Interviewer: The target is a bacterial nuclear transport factor 2 family protein: MNRDTWVRDLFRCVDAKDSDGWLEFLAPDACFRFGNGAVFEGKSAIREAVTGFFASISSLRHELAETWNHPGSVICRGEVTYTRLDGSTLTIPFVNVLKLDGSLIGDYLIYADTSELYSPSTG

The starting nanobody, numbered sequentially along its chain, is: QVQLQESGGGLVQPGGSLRLSCAASGDTSSIILVGWYRQSPGKQRELVATISPLVGANHVYSVKGRFTISRENAKNAWYLQMNSLKPEDTGVYYCHALLYSGEQSWGQGTQVTVSS

A model of the two together, with the target as the first chain:
């Protein structure tokens, strides 16, 4: 599979809040961590955490700026715009480090400063 | 569907410490985000800290390094450890929960007064 197409398909799933489609990119025993959050191991635990996160926001959209392809890993960076439940937005930079286990993701690491994500907006 | 009860507020001298507790009852398995807010007289309620399983704990700059939000692993309870308290931390502290349904729940508040 072309890595550019693979990365776009991955983020299409994320931006659609398609947890089932997104999880097909992950190995059965994958590890997932978002910033300072907990480490989640295995698809069942990851699904529960991610669906909770998706429910805490109205929508999200990633704009990819650069992708670096290495043997056994993919690194992506860009900006993500979150739309909060009240309709206000937050746009922040992000980096994903995706460590591969064969053709599937074994370690899914997200780096972004979400400290303002749940702050009320006065508009 | 979720009821929140805060406790642990009180009167404390500057530099002192308090630990606030938030106990949840009802449909607690649907809680996806918990936050602590505070309100001084005549001011808007402001966020102090949040915690969720996925993104972890976050604190506003004015309390970072002094306050710590945490959760109780064995119970549906959350804490706000407040150290090095200052007079400007005075206010009513509210626990807040966001549920999977989009429903929000607030506690009734607990008073924290920092005064010599």
């Amino acid at each position: 599979m072309n890595r550019d197409t693979w990365v776009r398909d991955l983020f299409r799933c994320v931006d659609a809040k398609d947890s089932d489609g997104w999880l097909e990119f992950l190995a059965p025993d994958a590890c997932f961590r978002f910033g300072n959050g907990a480490v989640f191991e295995g698809k069942s635990a990851i699904r529960e955490a991610v669906t909770g996160f998706f429910a805490s926001i109205s929508s999200l959209r990633h704009e990819l700026a650069e992708t670096w392809n290495h043997p056994g890993s993919v690194i992506c960076r860009g900006e993500v715009t979150y739309t909060r439940l009240d309709g206000s937005t937050l746009t922040i930079p992000f980096v994903n480090v995706l460590k591969l286990d064969g053709s599937l993701i074994g370690d899914y690491l997200i780096y972004a400063d979400t400290s303002e994500l749940y702050s009320p907006s006065t508009g | 569907q979720v009821q929140l009860q805060e406790s642990g507020g009180g009167l404390v001298q500057p530099g002192g410490s308090l630990r606030l507790s938030c106990a949840a009852s009802g449909d607690t398995s649907s809680i996806i985000l918990v936050g602590w807010y505070r309100q001084s007289p005549g001011k808007q309620r402001e966020l102090v800290a949040t915690i969720s399983p996925l993104v972890g704990a976050n604190h506003v700059y004015s309390v970072k390094g002094r306050f710590t939000i945490s959760r109780e692993n064995a119970k549906n309870a959350w804490y706000l450890q407040m150290n090095s308290l200052k007079p400007e931390d005075t206010g009513v502290y509210y626990c807040h929960a966001l549920l999977y349904s989009g429903e929000q729940s607030w506690g009734q508040g607990t008073q924290v007064t920092v005064s010599s």

Designer: All structures and binding effects discussed here are computer predictions, not laboratory measurements.

Interviewer: What happens with P53I/L54S, in the binder's CDR2?

Designer: The pair is expected to hurt badly, leaving no reliable binding pose. Binder Pro53 makes a backbone hydrogen bond with target Ala38, while Leu54 nestles among the target's Phe32, Phe34, Ala49, Val50 and Phe53. A small, polar serine probably suits that oily pocket poorly, though either edit could contribute. The start remains the baseline.

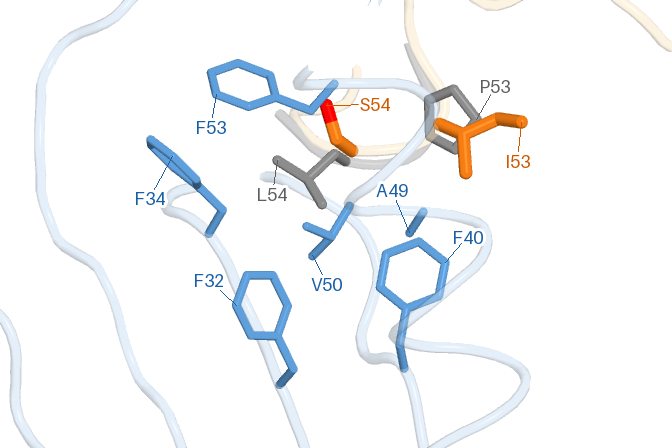
P53I/L54S is laid onto the earlier pose near target Phe32, Phe34 and Phe53, with old side chains gray, new ones orange and target residues blue. Throughout, dashed lines are the polar contacts of just the one model drawn; the text counts only contacts that most of the models share.

Interviewer: And P53D by itself?

Designer: That is expected to help, and it becomes the baseline. Binder Asp53 keeps the backbone bond to target Ala38 and adds contact with target Phe40, while the binder's framework Leu47 reaches target Pro120. No salt bridge appears, so the benefit may come from a better-seated loop.

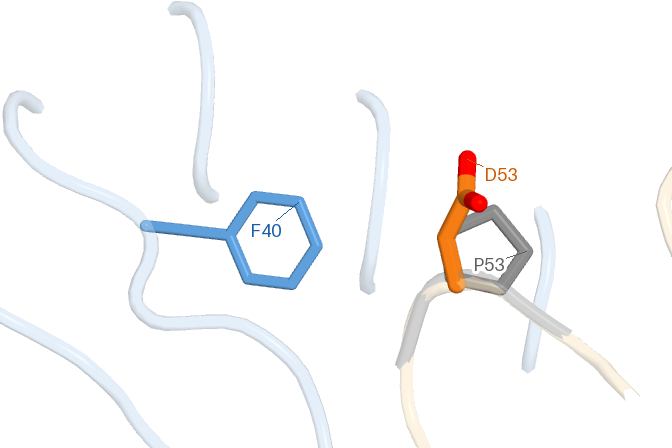
P53D is shown beside target Phe40.

Interviewer: What about L54Y/L98N, spanning CDR2 and CDR3?

Designer: This design is expected to hurt substantially, and it has no dependable pose. Tyrosine may be too bulky for binder Leu54's pocket. Asparagine also puts a polar amide where binder Leu98 rests against target Ser56 and Leu85. The two effects can't be separated.

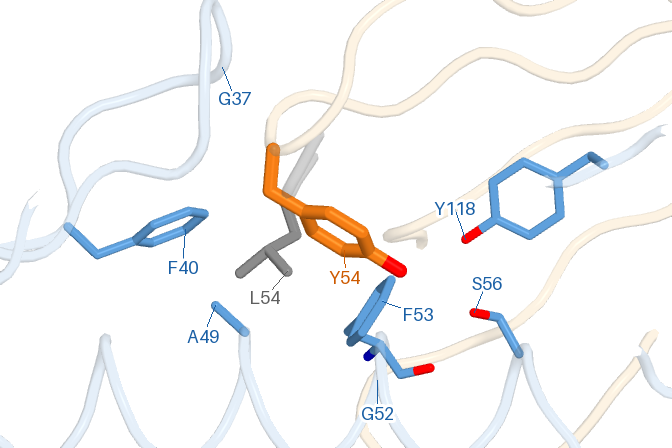
L54Y is shown among target Phe40, Ala49, Phe53 and Tyr118.

Interviewer: How does I32L/T50W fare?

Designer: It is expected to hurt a great deal, with the binder's placement becoming uncertain. In the baseline, CDR1's Ile32 lies along a target helix at Gly52, Ala55 and Ser56, and CDR2's Thr50 meets target Tyr118. Leucine shifts the branching and tryptophan adds a large ring, so either could spoil a close fit.

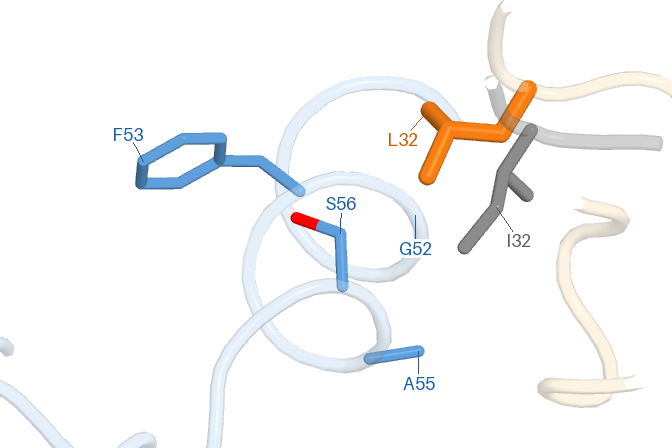
I32L is shown against target Gly52, Phe53, Ala55 and Ser56.

Interviewer: What does I32G/L54V do?

Designer: Together they are expected to hurt severely. Binder Gly32 has no lasting contact with the target. Binder Val54 still reaches target Phe34, Ala49 and Phe53 and picks up Phe40, but loses Phe32 and Val50. The binder's Tyr100 also gives up target Thr51 and a hydrogen bond to the backbone of target Glu48. Shrinking both side chains seems to loosen the hold on the helix.

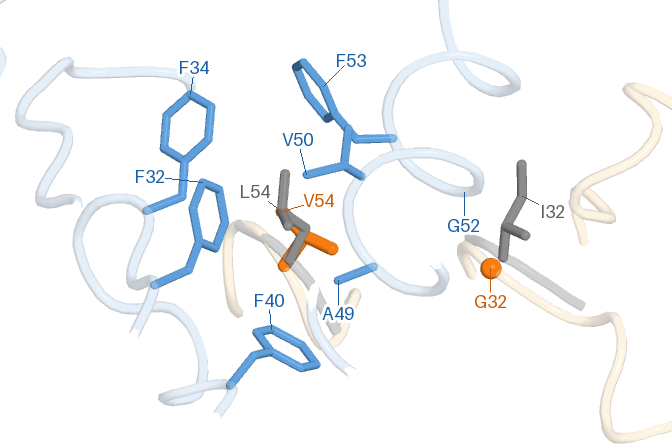
I32G/L54V is shown with target Phe32, Phe34, Val50, Gly52 and Phe53.

Interviewer: And D53P/N58T, both in CDR2?

Designer: They are expected to hurt, so Asp53 stays. The restored proline only grazes target Ala38 and Phe40, and binder Tyr100 loses its bond to target Glu48. Binder Thr58 contacts target Ser115 just as asparagine does. Undoing the earlier gain is a plausible cause, though threonine may share responsibility.

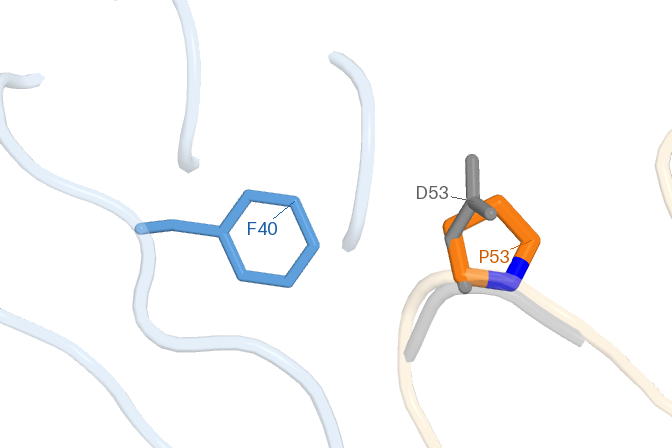
D53P is shown next to target Phe40.

Interviewer: What comes of L98Y?

Designer: This single edit is expected to hurt greatly, and no convincing complex emerges. Binder Leu98 fits between the target's helical Ser56 and its loop residue Leu85. I infer that this spot suits a compact hydrocarbon side chain better than a long, rigid ring tipped with a hydroxyl.

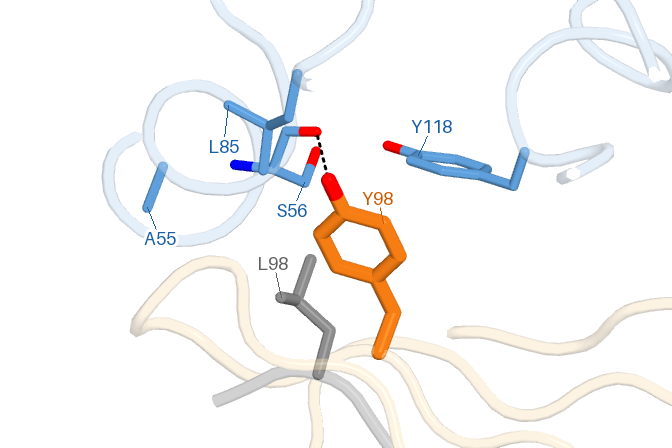
L98Y is shown with target Ala55, Ser56, Leu85 and Tyr118.

Interviewer: How about N58D?

Designer: Expect it to hurt sharply, as the predicted pose becomes unreliable. Binder Asn58 sits against target Ser115. Aspartate is nearly the same shape, but carries a negative charge and lacks the amide's hydrogen bond donor. That charge may be unwelcome near target Glu116, although the contacts don't establish a cause.

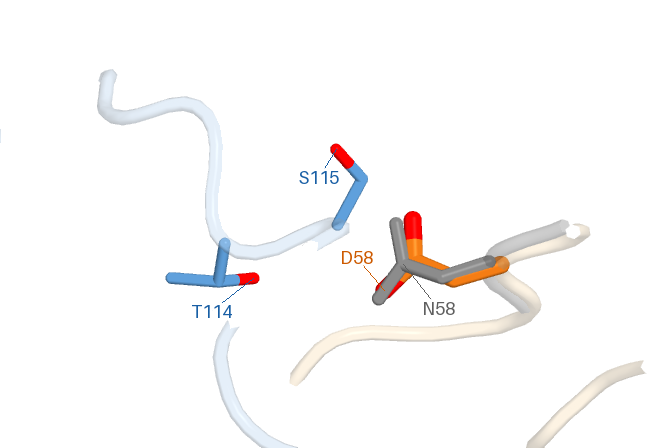
N58D is shown beside target Thr114 and Ser115.

Interviewer: What is the prediction for L54G?

Designer: It is expected to hurt heavily, with no trustworthy docking. Here position 54 changes alone, so the loss belongs to it. Glycine removes the side chain that bridges the target's strand residues Phe32 and Phe34 and its helical Ala49, Val50 and Phe53. That probably empties the pocket and makes the binder's loop floppier.

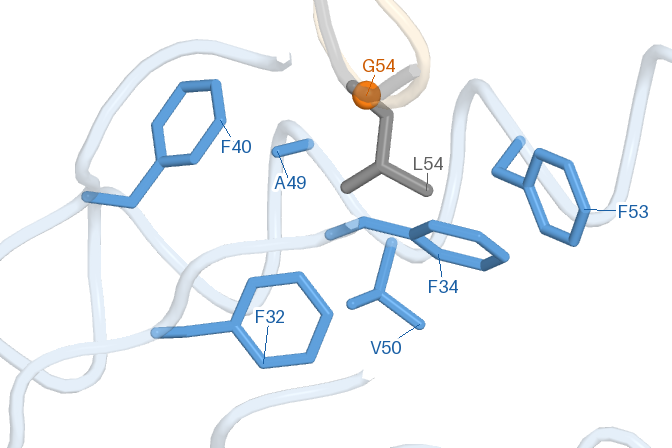
L54G is laid onto the earlier pose among target Phe32, Phe34, Ala49, Val50 and Phe53.

Interviewer: And G56D/Y100S?

Designer: The combination is expected to hurt considerably, leaving the binding mode unresolved. Binder Gly56 only brushes target Gly37, and aspartate adds bulk and charge there. In CDR3, serine removes the Tyr100 ring that covers target Thr51 and Gly52, and is probably too short to bond with Glu48. Either loss of fit could matter.

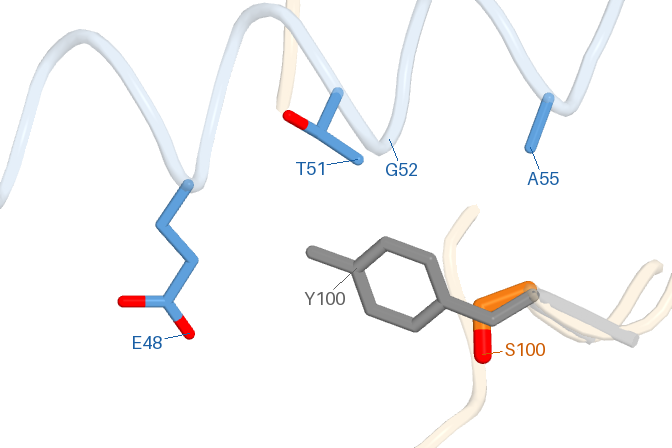
Y100S is laid onto the earlier pose near target Glu48, Thr51, Gly52 and Ala55.

Interviewer: What does G56L give?

Designer: It is expected to hurt markedly, and the binder finds no credible position. Gly56's faint contact with target Gly37 doesn't explain that. The binder's loop may need a backbone shape that glycine adopts easily, or there may be no room for a side chain.

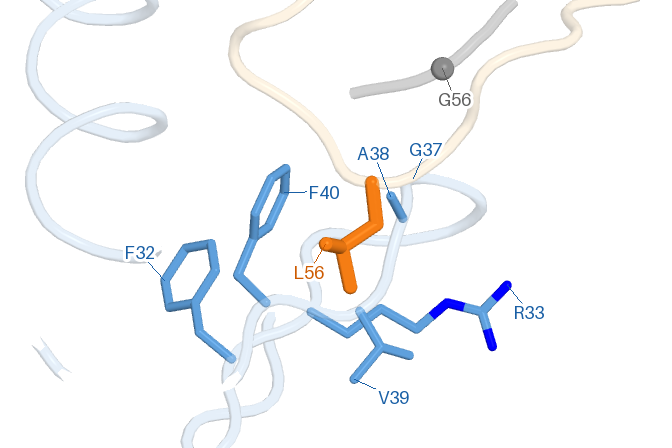
G56L is laid onto the earlier pose by target Gly37, Ala38, Val39 and Phe40.

Interviewer: What about L33P/L54A?

Designer: These edits are expected to hurt badly, again without a settled pose. Binder Leu33, in CDR1, leans on target Tyr118, and proline could disturb both that contact and the backbone. Alanine would leave much of Leu54's pocket unfilled. Neither can be singled out.

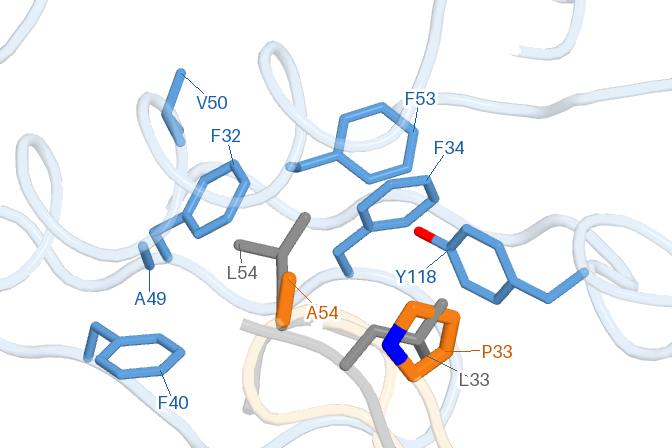
L33P/L54A is shown with target Phe32, Phe34, Phe53 and Tyr118.

Interviewer: How does D53N/L54I compare?

Designer: It is expected to hurt, though less than the other designs that alter position 54. Binder Ile54 touches the same pocket residues as leucine, which suggests that size and oily character count. Binder Asn53, however, loses the backbone bond to target Ala38 and hardly meets Phe40. The cost could come from that or from isoleucine's different branching.

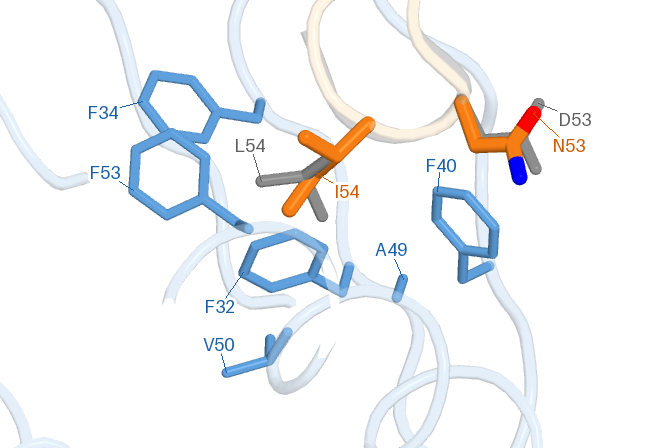
D53N/L54I is shown among target Phe32, Phe34, Phe40, Val50 and Phe53.

Interviewer: What happens with V55L, in CDR2?

Designer: This edit is expected to help greatly, and the baseline now carries Asp53 and Leu55. Binder Val55 contacts target Phe34 and Phe53, and leucine keeps both while reaching Thr114 and Tyr118. The binder's framework Tyr37 gains a hydrogen bond to the backbone of target Tyr118, though Leu47 leaves target Pro120. The longer side chain apparently fills space between the aromatic pocket and the target's C-terminal loop.

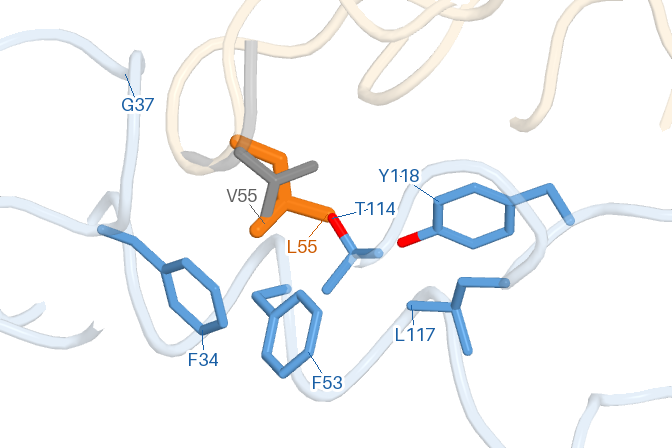
V55L is shown with target Phe34, Phe53, Thr114 and Tyr118.

Interviewer: And D53E/Y100F?

Designer: The pair is expected to help, and both edits join the baseline. Binder Tyr100 has by now kept contact only with target Gly52, whereas phenylalanine covers Thr51, Gly52 and Ala55. Binder Glu53 scarcely meets target Phe40, which aspartate does contact. A ring without the hydroxyl may lie better on the helix, but neither edit is isolated.

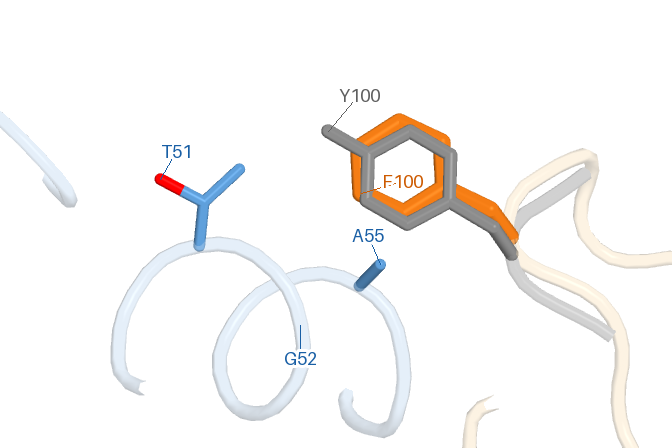
Y100F is shown against target Thr51, Gly52 and Ala55.

Interviewer: What does G56S do?

Designer: It is expected to hurt severely, and the pose can no longer be trusted. Even small serine fails to replace the binder's glycine beside target Gly37. Taken with the leucine and aspartate designs, this suggests a need for glycine's backbone freedom or minimal size.

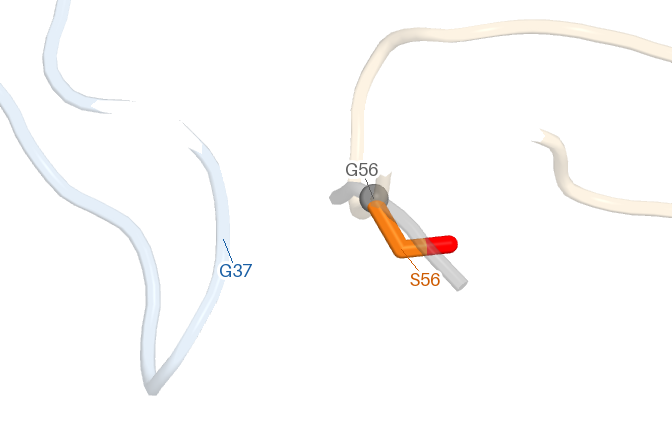
G56S is shown beside target Gly37.

Interviewer: What about L98D?

Designer: That is expected to hurt a lot. Binder Asp98 abandons target Ser56 and Leu85 and only skims Tyr118. The binder's Ile32 loses target Ala55, and its Leu47 and Thr50 lose target Tyr118. A new backbone bond from binder Glu53 to target Ala38 doesn't compensate. As with tyrosine, the site seems to miss leucine's compact, nonpolar shape.

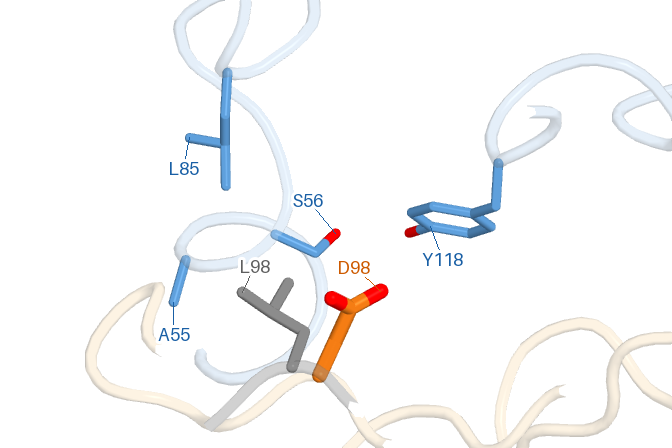
L98D is shown with target Ala55, Ser56, Leu85 and Tyr118.

Interviewer: Which design comes out best overall?

Designer: The one carrying P53E/V55L/Y100F, which has a confidently modelled interface and is predicted to bind far better than the start. Its sequence is: QVQLQESGGGLVQPGGSLRLSCAASGDTSSIILVGWYRQSPGKQRELVATISELLGANHVYSVKGRFTISRENAKNAWYLQMNSLKPEDTGVYYCHALLFSGEQSWGQGTQVTVSS

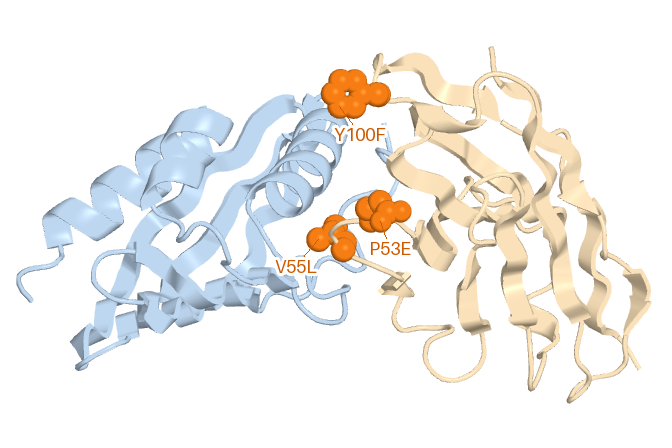
The whole final complex is shown with the target pale blue, the binder pale orange and the P53E/V55L/Y100F side chains as orange spheres.

Interviewer: So what does this target want from a binder?

Designer: The predictions favor well-fitted hydrophobic side chains. Binder Leu54 fills the pocket around target Phe32, Phe34 and Phe53, and Leu55 extends that contact to Tyr118. Along the target's helix they favor binder Ile32, a compact Leu98 and an aromatic ring at 100, with phenylalanine in the best design. The binder's Leu33, Tyr37, Leu47 and Thr50 hold the target's loop from Tyr118 to Pro120, while Asn58 meets target Ser115. An acidic residue at binder position 53 appears in each improved design, though the contacts don't show why.

The predictions argue against shrinking binder Leu54, putting tyrosine or aspartate at 98, or placing a negative charge at 58. They also favor keeping binder Gly56, which seems to matter despite having almost no contact with the target.